The target is a bacterial L-rhamnose mutarotase, an enzyme that interconverts the alpha and beta forms of the sugar rhamnose. The site of interest spans several strands, their neighbouring loops and a helical region rich in aromatic residues.

Target sequence: MLRKAFVMQVYPDCHETYQQRHSPVWPELEQTLKAHGAHHYSIYLDEQRSLLFACVEIESEERWEAIAQTEICQRWWASMRELMPSNADNSPVSQPLKPVFYLE

Starting design, a 76-residue minibinder: GEEDKKIIKKKLKILEELAESLSKDEEGKYKAEVVKNFIKQQRKSKKALNNAKLFSKYFEAFLEFIELGVGKEIAF

Folding the sequences together gives this model.
Amino acid sequence: MLRKAFVMQVYPDCHETYQQRHSPVWPELEQTLKAHGAHHYSIYLDEQRSLLFACVEIESEERWEAIAQTEICQRWWASMRELMPSNADNSPVSQPLKPVFYLE
Amino acid sequence: GEEDKKIIKKKLKILEELAESLSKDEEGKYKAEVVKNFIKQQRKSKKALNNAKLFSKYFEAFLEFIELGVGKEIAF
């Protein structure tokens, strides 16, 4: 398993809406993530800075990257773009984090 | 009001100048694109462009976020 962590931002007045949209995520999105080998996907909010810290375990980079081409992911991104800084393709702007420690 | 519009216009100009400056270097091109897209999002939504206090919060949070660095990742 590969482990990824990254930072995103949610707009300061959109914290509750962001949480509600993940309570739960759309069932088809959940199914797609699992089918592409994603596990233990968690997101934490720093309310003071409006930063989202995400961690996920993936089976492969190739399968992970393929999620971006799915219709469900593209619809999800479009639905979320108003809540957060987004790229031209509607994906959230993010910063990958460097792993420094892991304990099972 | 008119004062709100002045504050928002000034902050938008700062962002436009930042994007132009970042675009001068290959290293800054993606960050410049991120800033340009942020400006586009605010102009299309108009949610924050009618409220200078809200837009100032967006402005400050966004600038702090992009100072951390930006890259691409599959995210939700």
């Amino acid at each position: 398993m590969l482990r990824k962590a990254f930072v995103m931002q949610v707009y300061p007045d959109c914290h509750e809406t962001y949480q509600q949209r993940h309570s739960p995520v759309w069932p088809e999105l959940e199914q797609t993530l699992k089918a592409h080998g994603a596990h233990h996907y968690s997101i934490y909010l720093d309310e003071q800075r409006s930063l989202l810290f995400a961690c996920v375990e993936i089976e492969s980079e190739e399968r992970w990257e393929a999620i971006a081409q799915t219709e469900i992911c593209q619809r999800w991104w479009a639905s979320m773009r108003e809540l957060m800084p987004s790229n031209a393709d509607n994906s959230p702007v993010s910063q990958p984090l460097k792993p420094v420690f892991y304990l099972e | 009001g008119e004062e709100d519009k002045k504050i928002i216009k000034k902050k938008l100009k700062i962002l436009e100048e930042l994007a132009e400056s970042l675009s001068k270097d290959e290293e800054g091109k993606y960050k410049a694109e991120v800033v340009k897209n942020f400006i586009k999002q605010q102009r299309k939504s108009k949610k924050a462009l009618n409220n200078a206090k809200l837009f100032s919060k967006y402005f400050e949070a966004f600038l702090e976020f992009i100072e951390l660095g930006v890259g691409k990742e599959i995210a939700f």

All structures and effects on binding described here are computed predictions, with no laboratory measurement behind them. Each candidate makes one or more swaps in the template, the best binder so far, and replaces it only by ranking better.

## Candidate 1: V34P

What happens when proline replaces a valine in the binder's second helix?

Result: V34P ranks far worse. Val34 rests against the target's Val93, whereas the proline variant cannot be placed reliably on the target. Proline lacks the backbone NH that a helix needs for hydrogen bonding, so the damage probably extends beyond one contact.

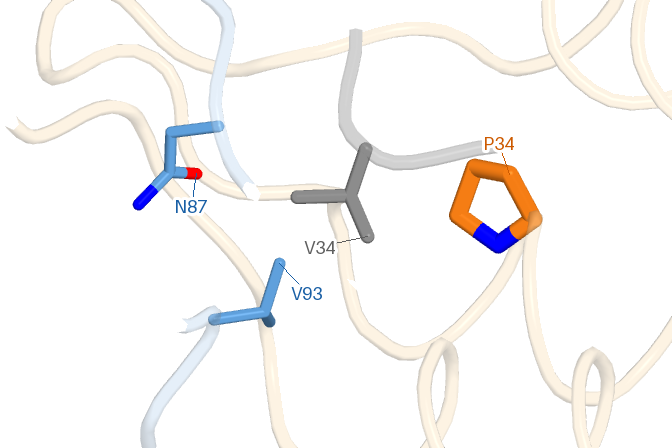
V34P laid onto the template's pose near target Asn87 and Val93, with the old side chain gray, the new one orange and target residues blue. The close-ups each come from a single predicted structure, whose polar contacts are dashed; the text counts only contacts that most of the models share.

## Candidate 2: N37I+K47R+A61N+G71W

How do four swaps spread over three helices and the binder's tail fare?

Result: Predicted binding is reduced. Ile37 gains contact with target Asn87 and Ala88, Trp71 reaches target Pro96, and positions 61 and 71 keep their backbone hydrogen bonds. However, Lys47's salt bridge to target Asp13 gives way to a hydrogen bond from Arg47 to the backbone of target Glu82. That trade may be costly, though no swap is isolated here.

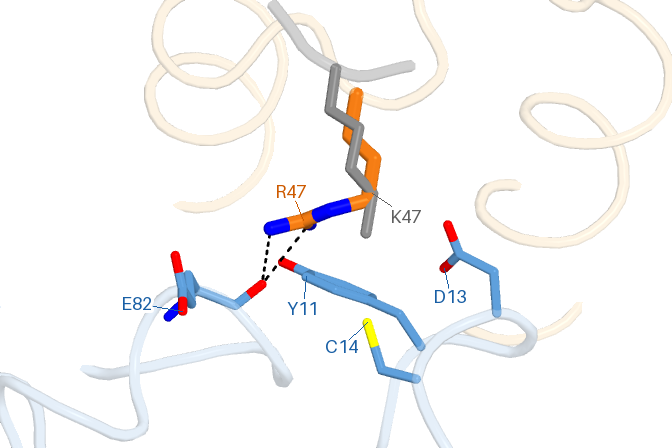
K47R with target Tyr11, Asp13, Cys14 and Glu82.

## Candidate 3: F65I

What follows from exchanging an aromatic ring for a branched side chain in the binder's fourth helix?

Result: F65I ranks worse. Phe65 lies across the target's Val7, Met8, Gln9, Leu51 and Val93, and with isoleucine the binding geometry becomes uncertain. This broad patch seems to need a large, flat side chain.

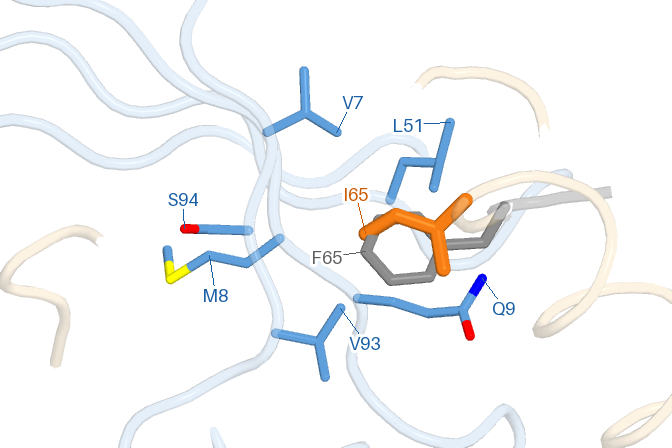
F65I among target Val7, Met8, Gln9, Leu51 and Val93.

## Candidate 4: Q42M

How does methionine compare with glutamine in the binder's second helix?

Result: Predicted binding is greatly reduced. Gln42 hydrogen-bonds to the target's Tyr11, and the variant yields no dependable complex. Methionine has similar length but no amide, which suggests that the polar tip matters.

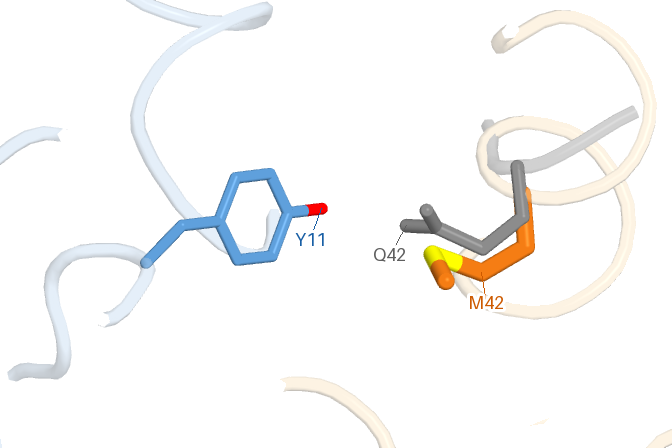
Q42M laid onto the template's pose beside target Tyr11.

## Candidate 5: I74P

What does proline do in the loop that forms the binder's tail?

Result: I74P ranks better and joins the template. Ile74 touches the target's Trp64, Glu65, Ala68 and Trp77. Pro74 keeps only the Glu65 contact, while binder Val70 gains a backbone hydrogen bond with target Gln95. Proline restricts backbone rotation, so it may hold the tail in a useful shape that outweighs the lost packing.

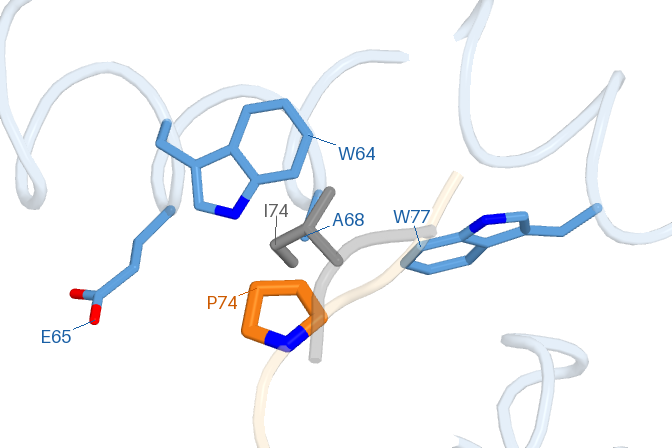
I74P with target Trp64, Glu65, Ala68 and Trp77.

## Candidate 6: F76I

What if the binder ends in isoleucine instead of phenylalanine?

Result: This candidate ranks far worse. Phe76 nestles against the target's Trp64, Ile67, Cys73 and Trp77. Ile76 instead meets target His22, Leu29, Leu33, Tyr41 and Trp76. Although it adds backbone hydrogen bonds, it apparently fills this aromatic pocket less well than a ring does.

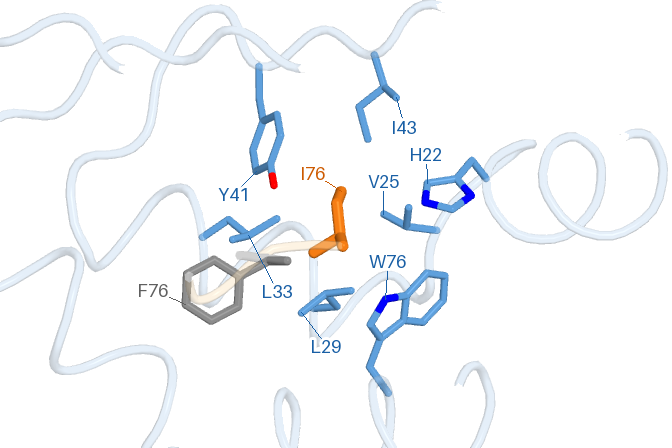
F76I among target His22, Leu29, Leu33, Tyr41 and Trp76.

## Candidate 7: F62M

How does a flexible methionine serve in place of a ring in the binder's fourth helix?

Result: F62M sharply reduces predicted binding. Phe62 sits against the target's Pro85, and the variant has no trustworthy placement. Aromatic faces stack well on proline rings, an arrangement that methionine probably cannot reproduce.

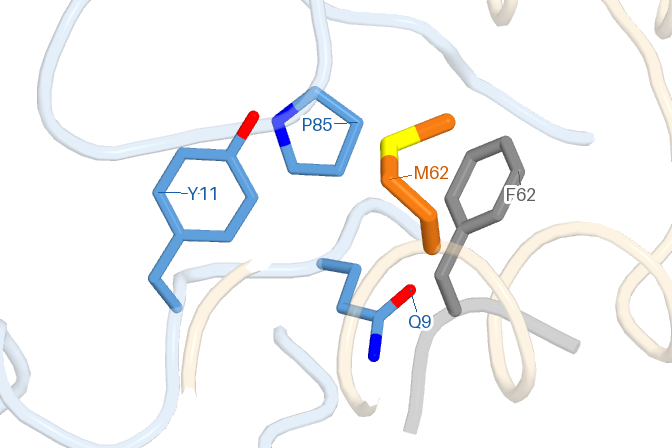
F62M with target Gln9, Tyr11 and Pro85.

## Candidate 8: L68D

What comes of placing an acid at the end of the binder's fourth helix?

Result: L68D ranks far worse. Leu68 contacts the target's Leu51, but Asp68 finds no lasting partner, and binder Val70 loses its hydrogen bond with target Gln95. A short, charged side chain prefers water and is likely a poor match for this nonpolar spot.

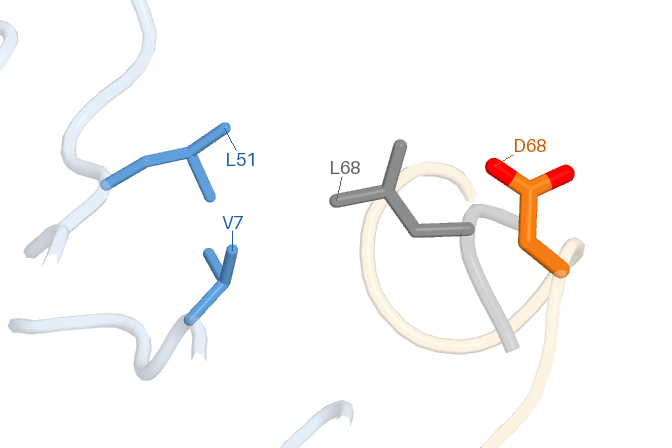
L68D beside target Val7 and Leu51.

## Candidate 9: K47E

What does reversing a charge in the binder's third helix do?

Result: Predicted binding falls steeply. Lys47 forms a salt bridge with the target's Asp13, while Glu47 makes no stable contact. Turning attraction into repulsion is the likely cause. The same bridge disappears in the earlier candidate with arginine, so positive charge alone may not secure it.

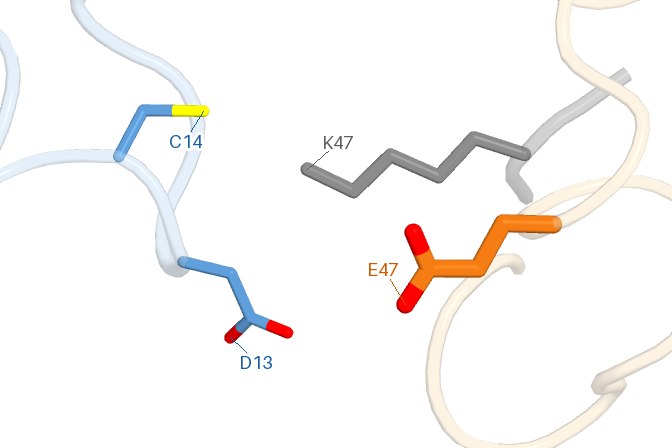
K47E beside target Asp13 and Cys14.

## Candidate 10: Q42S

How does a small polar residue perform at binder position 42?

Result: Q42S ranks far worse. Where Gln42 hydrogen-bonds to the target's Tyr11, serine leaves the whole complex ill defined. Its hydroxyl may be too close to the backbone to reach. Taken with Q42M, this suggests that both length and polarity count.

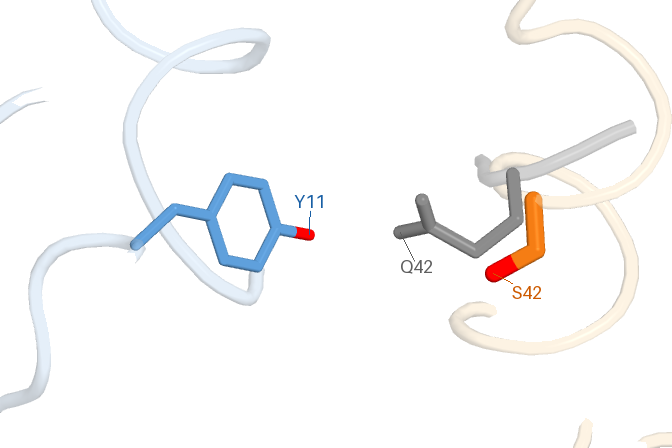
Q42S laid onto the template's pose beside target Tyr11.

## Candidate 11: Y58R

What happens when arginine replaces tyrosine in the binder's fourth helix?

Result: Predicted binding is improved, and Y58R is carried forward. Tyr58 touches the target's Tyr11, Pro12 and Asp13, hydrogen-bonding to the last. Arg58 still lies against Tyr11 and now forms a salt bridge with Asp13, while binder Ala61 picks up the Pro12 contact. A long stem with a positive tip seems well suited to an aromatic ring near an acid.

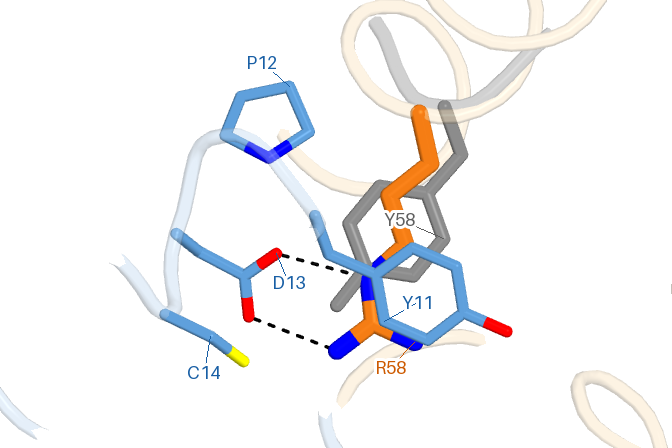
Y58R with target Tyr11, Pro12, Asp13 and Cys14.

## Candidate 12: Q41E+N50E+K53E+L68M

What do three glutamates and a methionine do in the binder's helices?

Result: The combination ranks better, and all four swaps enter the template. Met68 settles against the target's Leu51, which Leu68 only grazes in the preceding template. Glu41 gives up Gln41's hydrogen bonds to target Tyr11 and the backbone of target Arg81. Positions 50 and 53 have no persistent target contact before or after. Methionine's reach could explain the gain, but the swaps cannot be credited separately.

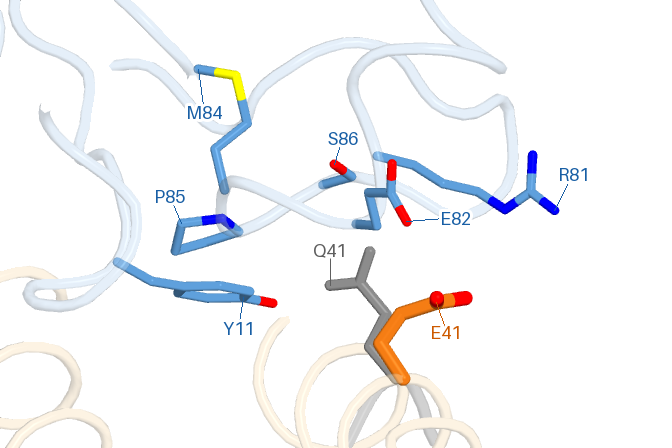
Q41E with target Tyr11, Arg81, Met84, Pro85 and Ser86.

## Candidate 13: E41T+R58M+F62Y+F65Y

How does the binder respond to threonine, methionine and two tyrosines in its helices?

Result: It ranks far worse, with no reliable bound arrangement. Glu41 has little contact to lose, but Met58 cannot make Arg58's salt bridge to target Asp13. The tyrosines add hydroxyls to rings that lie on largely nonpolar surface, including target Pro85 and Leu51. Either the lost charge or buried polar groups could be responsible.

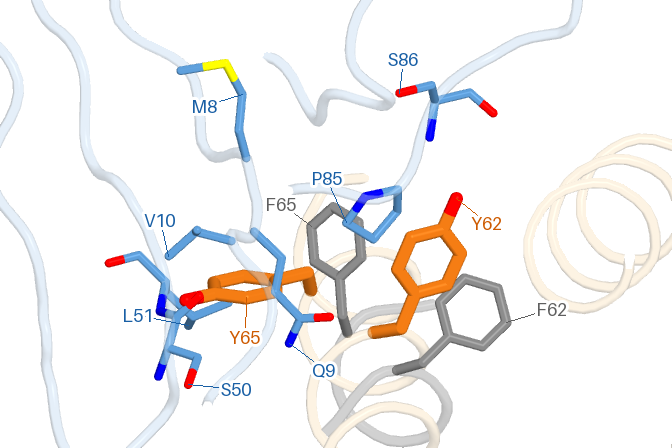
F62Y+F65Y laid onto the template's pose near target Met8, Gln9, Leu51 and Pro85.

## Candidate 14: Y30E+F38L+F65L+K72R

What if three aromatic residues in the binder's helices change along with a tail lysine?

Result: Predicted binding is much reduced. Glu30 loses Tyr30's hydrogen bond to target Asn87, and Leu38 meets target Pro85 instead of Tyr11. Leu65 no longer covers target Met8 and Leu51, while position 72 only brushes the target either way. The smaller footprint at 65 fits the F65I outcome, although the other swaps may contribute.

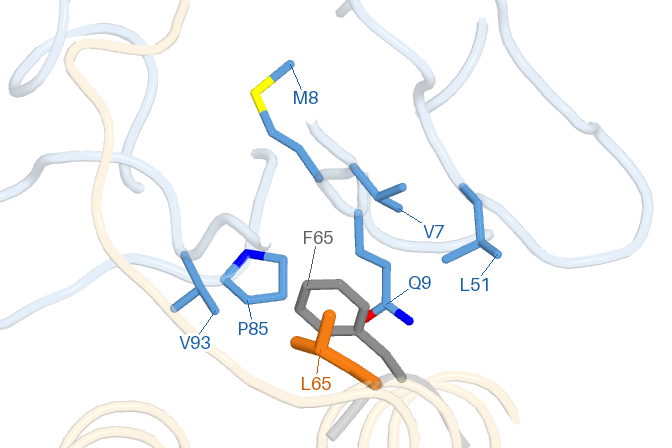
F65L among target Met8, Gln9, Leu51, Pro85 and Val93.

## Candidate 15: Y30F+M68S+V70Y+E73R

How does a charge reversal in the binder's tail fare alongside three other swaps?

Result: This set ranks far worse. Glu73 forms a salt bridge with target Lys4, touches target Phe6, and hydrogen-bonds with target Trp64 and Ser94. Arg73 merely skims Ser94, plausibly because Lys4 repels it. Phe30 loses the bond to target Asn87 and Ser68 the contact with target Leu51. Tyr70's added contact with target Gln95 apparently does not compensate.

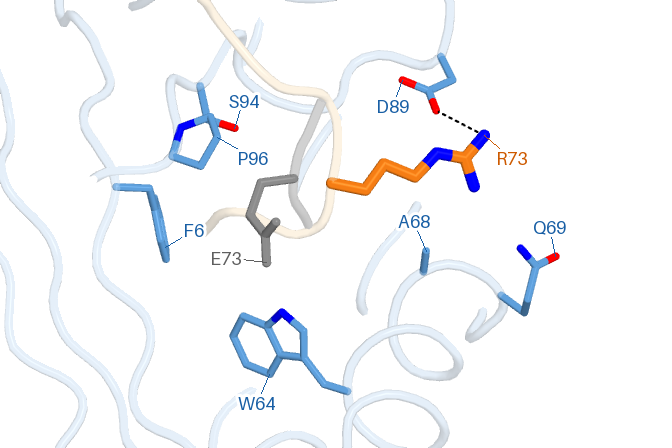
E73R with target Phe6, Trp64, Ser94 and Pro96.

## Candidate 16: A75G

What is the effect of removing a methyl group from the binder's tail?

Result: Predicted binding is essentially unchanged, and the template keeps alanine. Ala75 touches the target's Phe6, Met8 and Pro92 and makes a backbone hydrogen bond with target Trp77. Gly75 holds none of these steadily, so the contacts do not explain why it is tolerated.

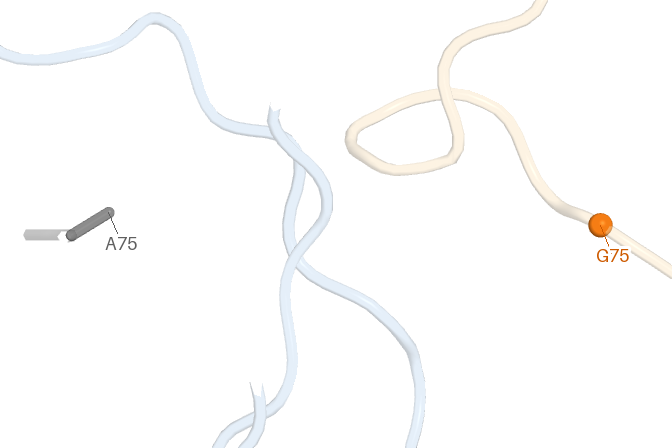
A75G with the old binder laid onto the new pose and no target residue near enough to draw.

## Candidate 17: F76I

How does a terminal isoleucine behave on the present template?

Result: F76I ranks worse. Both side chains allow backbone hydrogen bonds with the target's His22, Tyr41 and Trp76. Isoleucine finds other neighbours, including target Leu29, but again gives up target Trp64, Ile67, Cys73 and Trp77. With the backbone bonds preserved, the evidence points to the ring's fit.

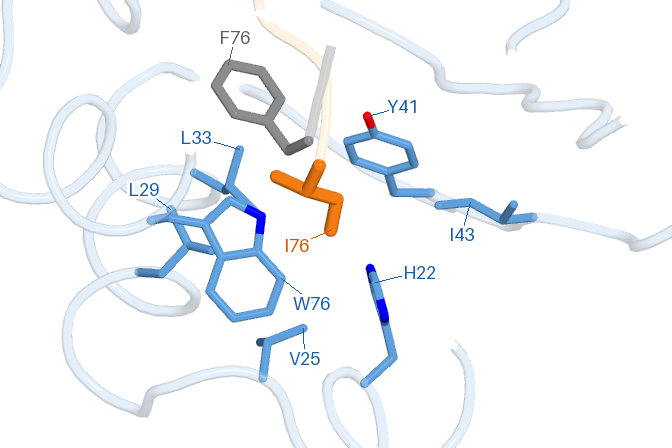
F76I surrounded by target His22, Leu29, Leu33, Tyr41 and Trp76.

## Candidate 18: F65S+M68Y+V70T+E73L

What follows from redistributing polar and nonpolar residues across the binder's fourth helix and tail?

Result: The candidate ranks far worse. Of Phe65's partners, Ser65 retains only target Gln9. Leu73 touches target Phe6 and Pro96 but cannot pair with target Lys4. Tyr68 extends to target Val7 and Gln95, and Thr70 exchanges contact with target Val93 for a backbone bond to target Ser94. The losses at 65 and 73 probably dominate, though neither is isolated.

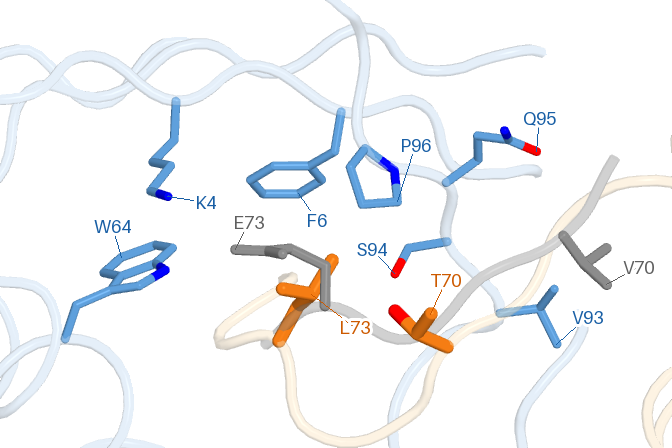
V70T+E73L with target Lys4, Phe6, Trp64, Val93, Ser94 and Pro96.

## Candidate 19: Q42M

What does methionine at binder position 42 do in this template?

Result: Predicted binding is reduced. This time the complex can be modelled, and Met42 leans against the target's Tyr11 without Gln42's hydrogen bond. Nonpolar contact alone appears to be an inadequate substitute.

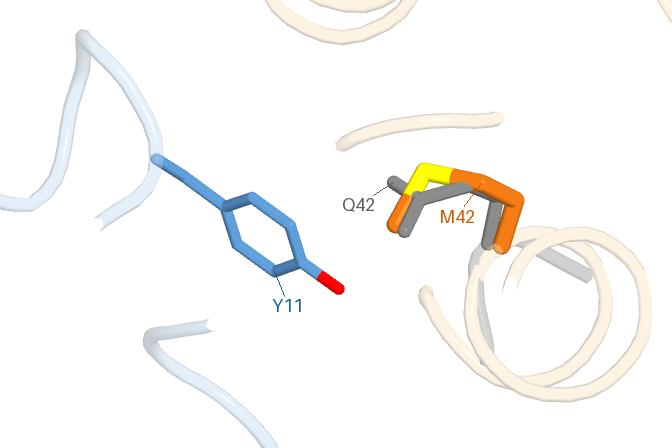
Q42M beside target Tyr11.

## What the target wants

The best design is candidate 12, which carries Q41E+N50E+K53E+Y58R+L68M+I74P. It ranks far better than the start, and its interface is predicted with confidence.

Final sequence: GEEDKKIIKKKLKILEELAESLSKDEEGKYKAEVVKNFIKEQRKSKKALENAELFSKRFEAFLEFIEMGVGKEPAF

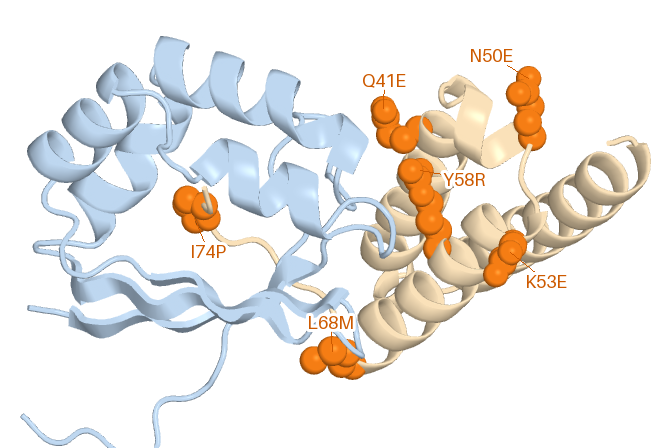
The whole final complex, with the target pale blue, the binder pale orange and side chains that differ from the start as orange spheres.

The predictions favor phenylalanine at three binder positions: 62 against target Pro85, 65 across the patch around target Leu51 and Val93, and 76 in the pocket lined by target Trp64 and Trp77. Around the target's Tyr11 and Asp13, they favor a long hydrogen-bonding side chain, Gln42, and two positive partners, Lys47 and Arg58.

In the binder's tail, proline is preferred to isoleucine at 74, and position 75 accepts alanine or glycine. Glutamate at 73, facing target Lys4, looks valuable, although that rests on combined swaps. Position 68 suits a nonpolar side chain that reaches target Leu51.

The predictions argue against proline at helical position 34, acids at 47 or 68, methionine or serine at 42, and nonaromatic replacements for the three phenylalanines. Throughout, matching shape and chemistry appears to matter more than adding contacts.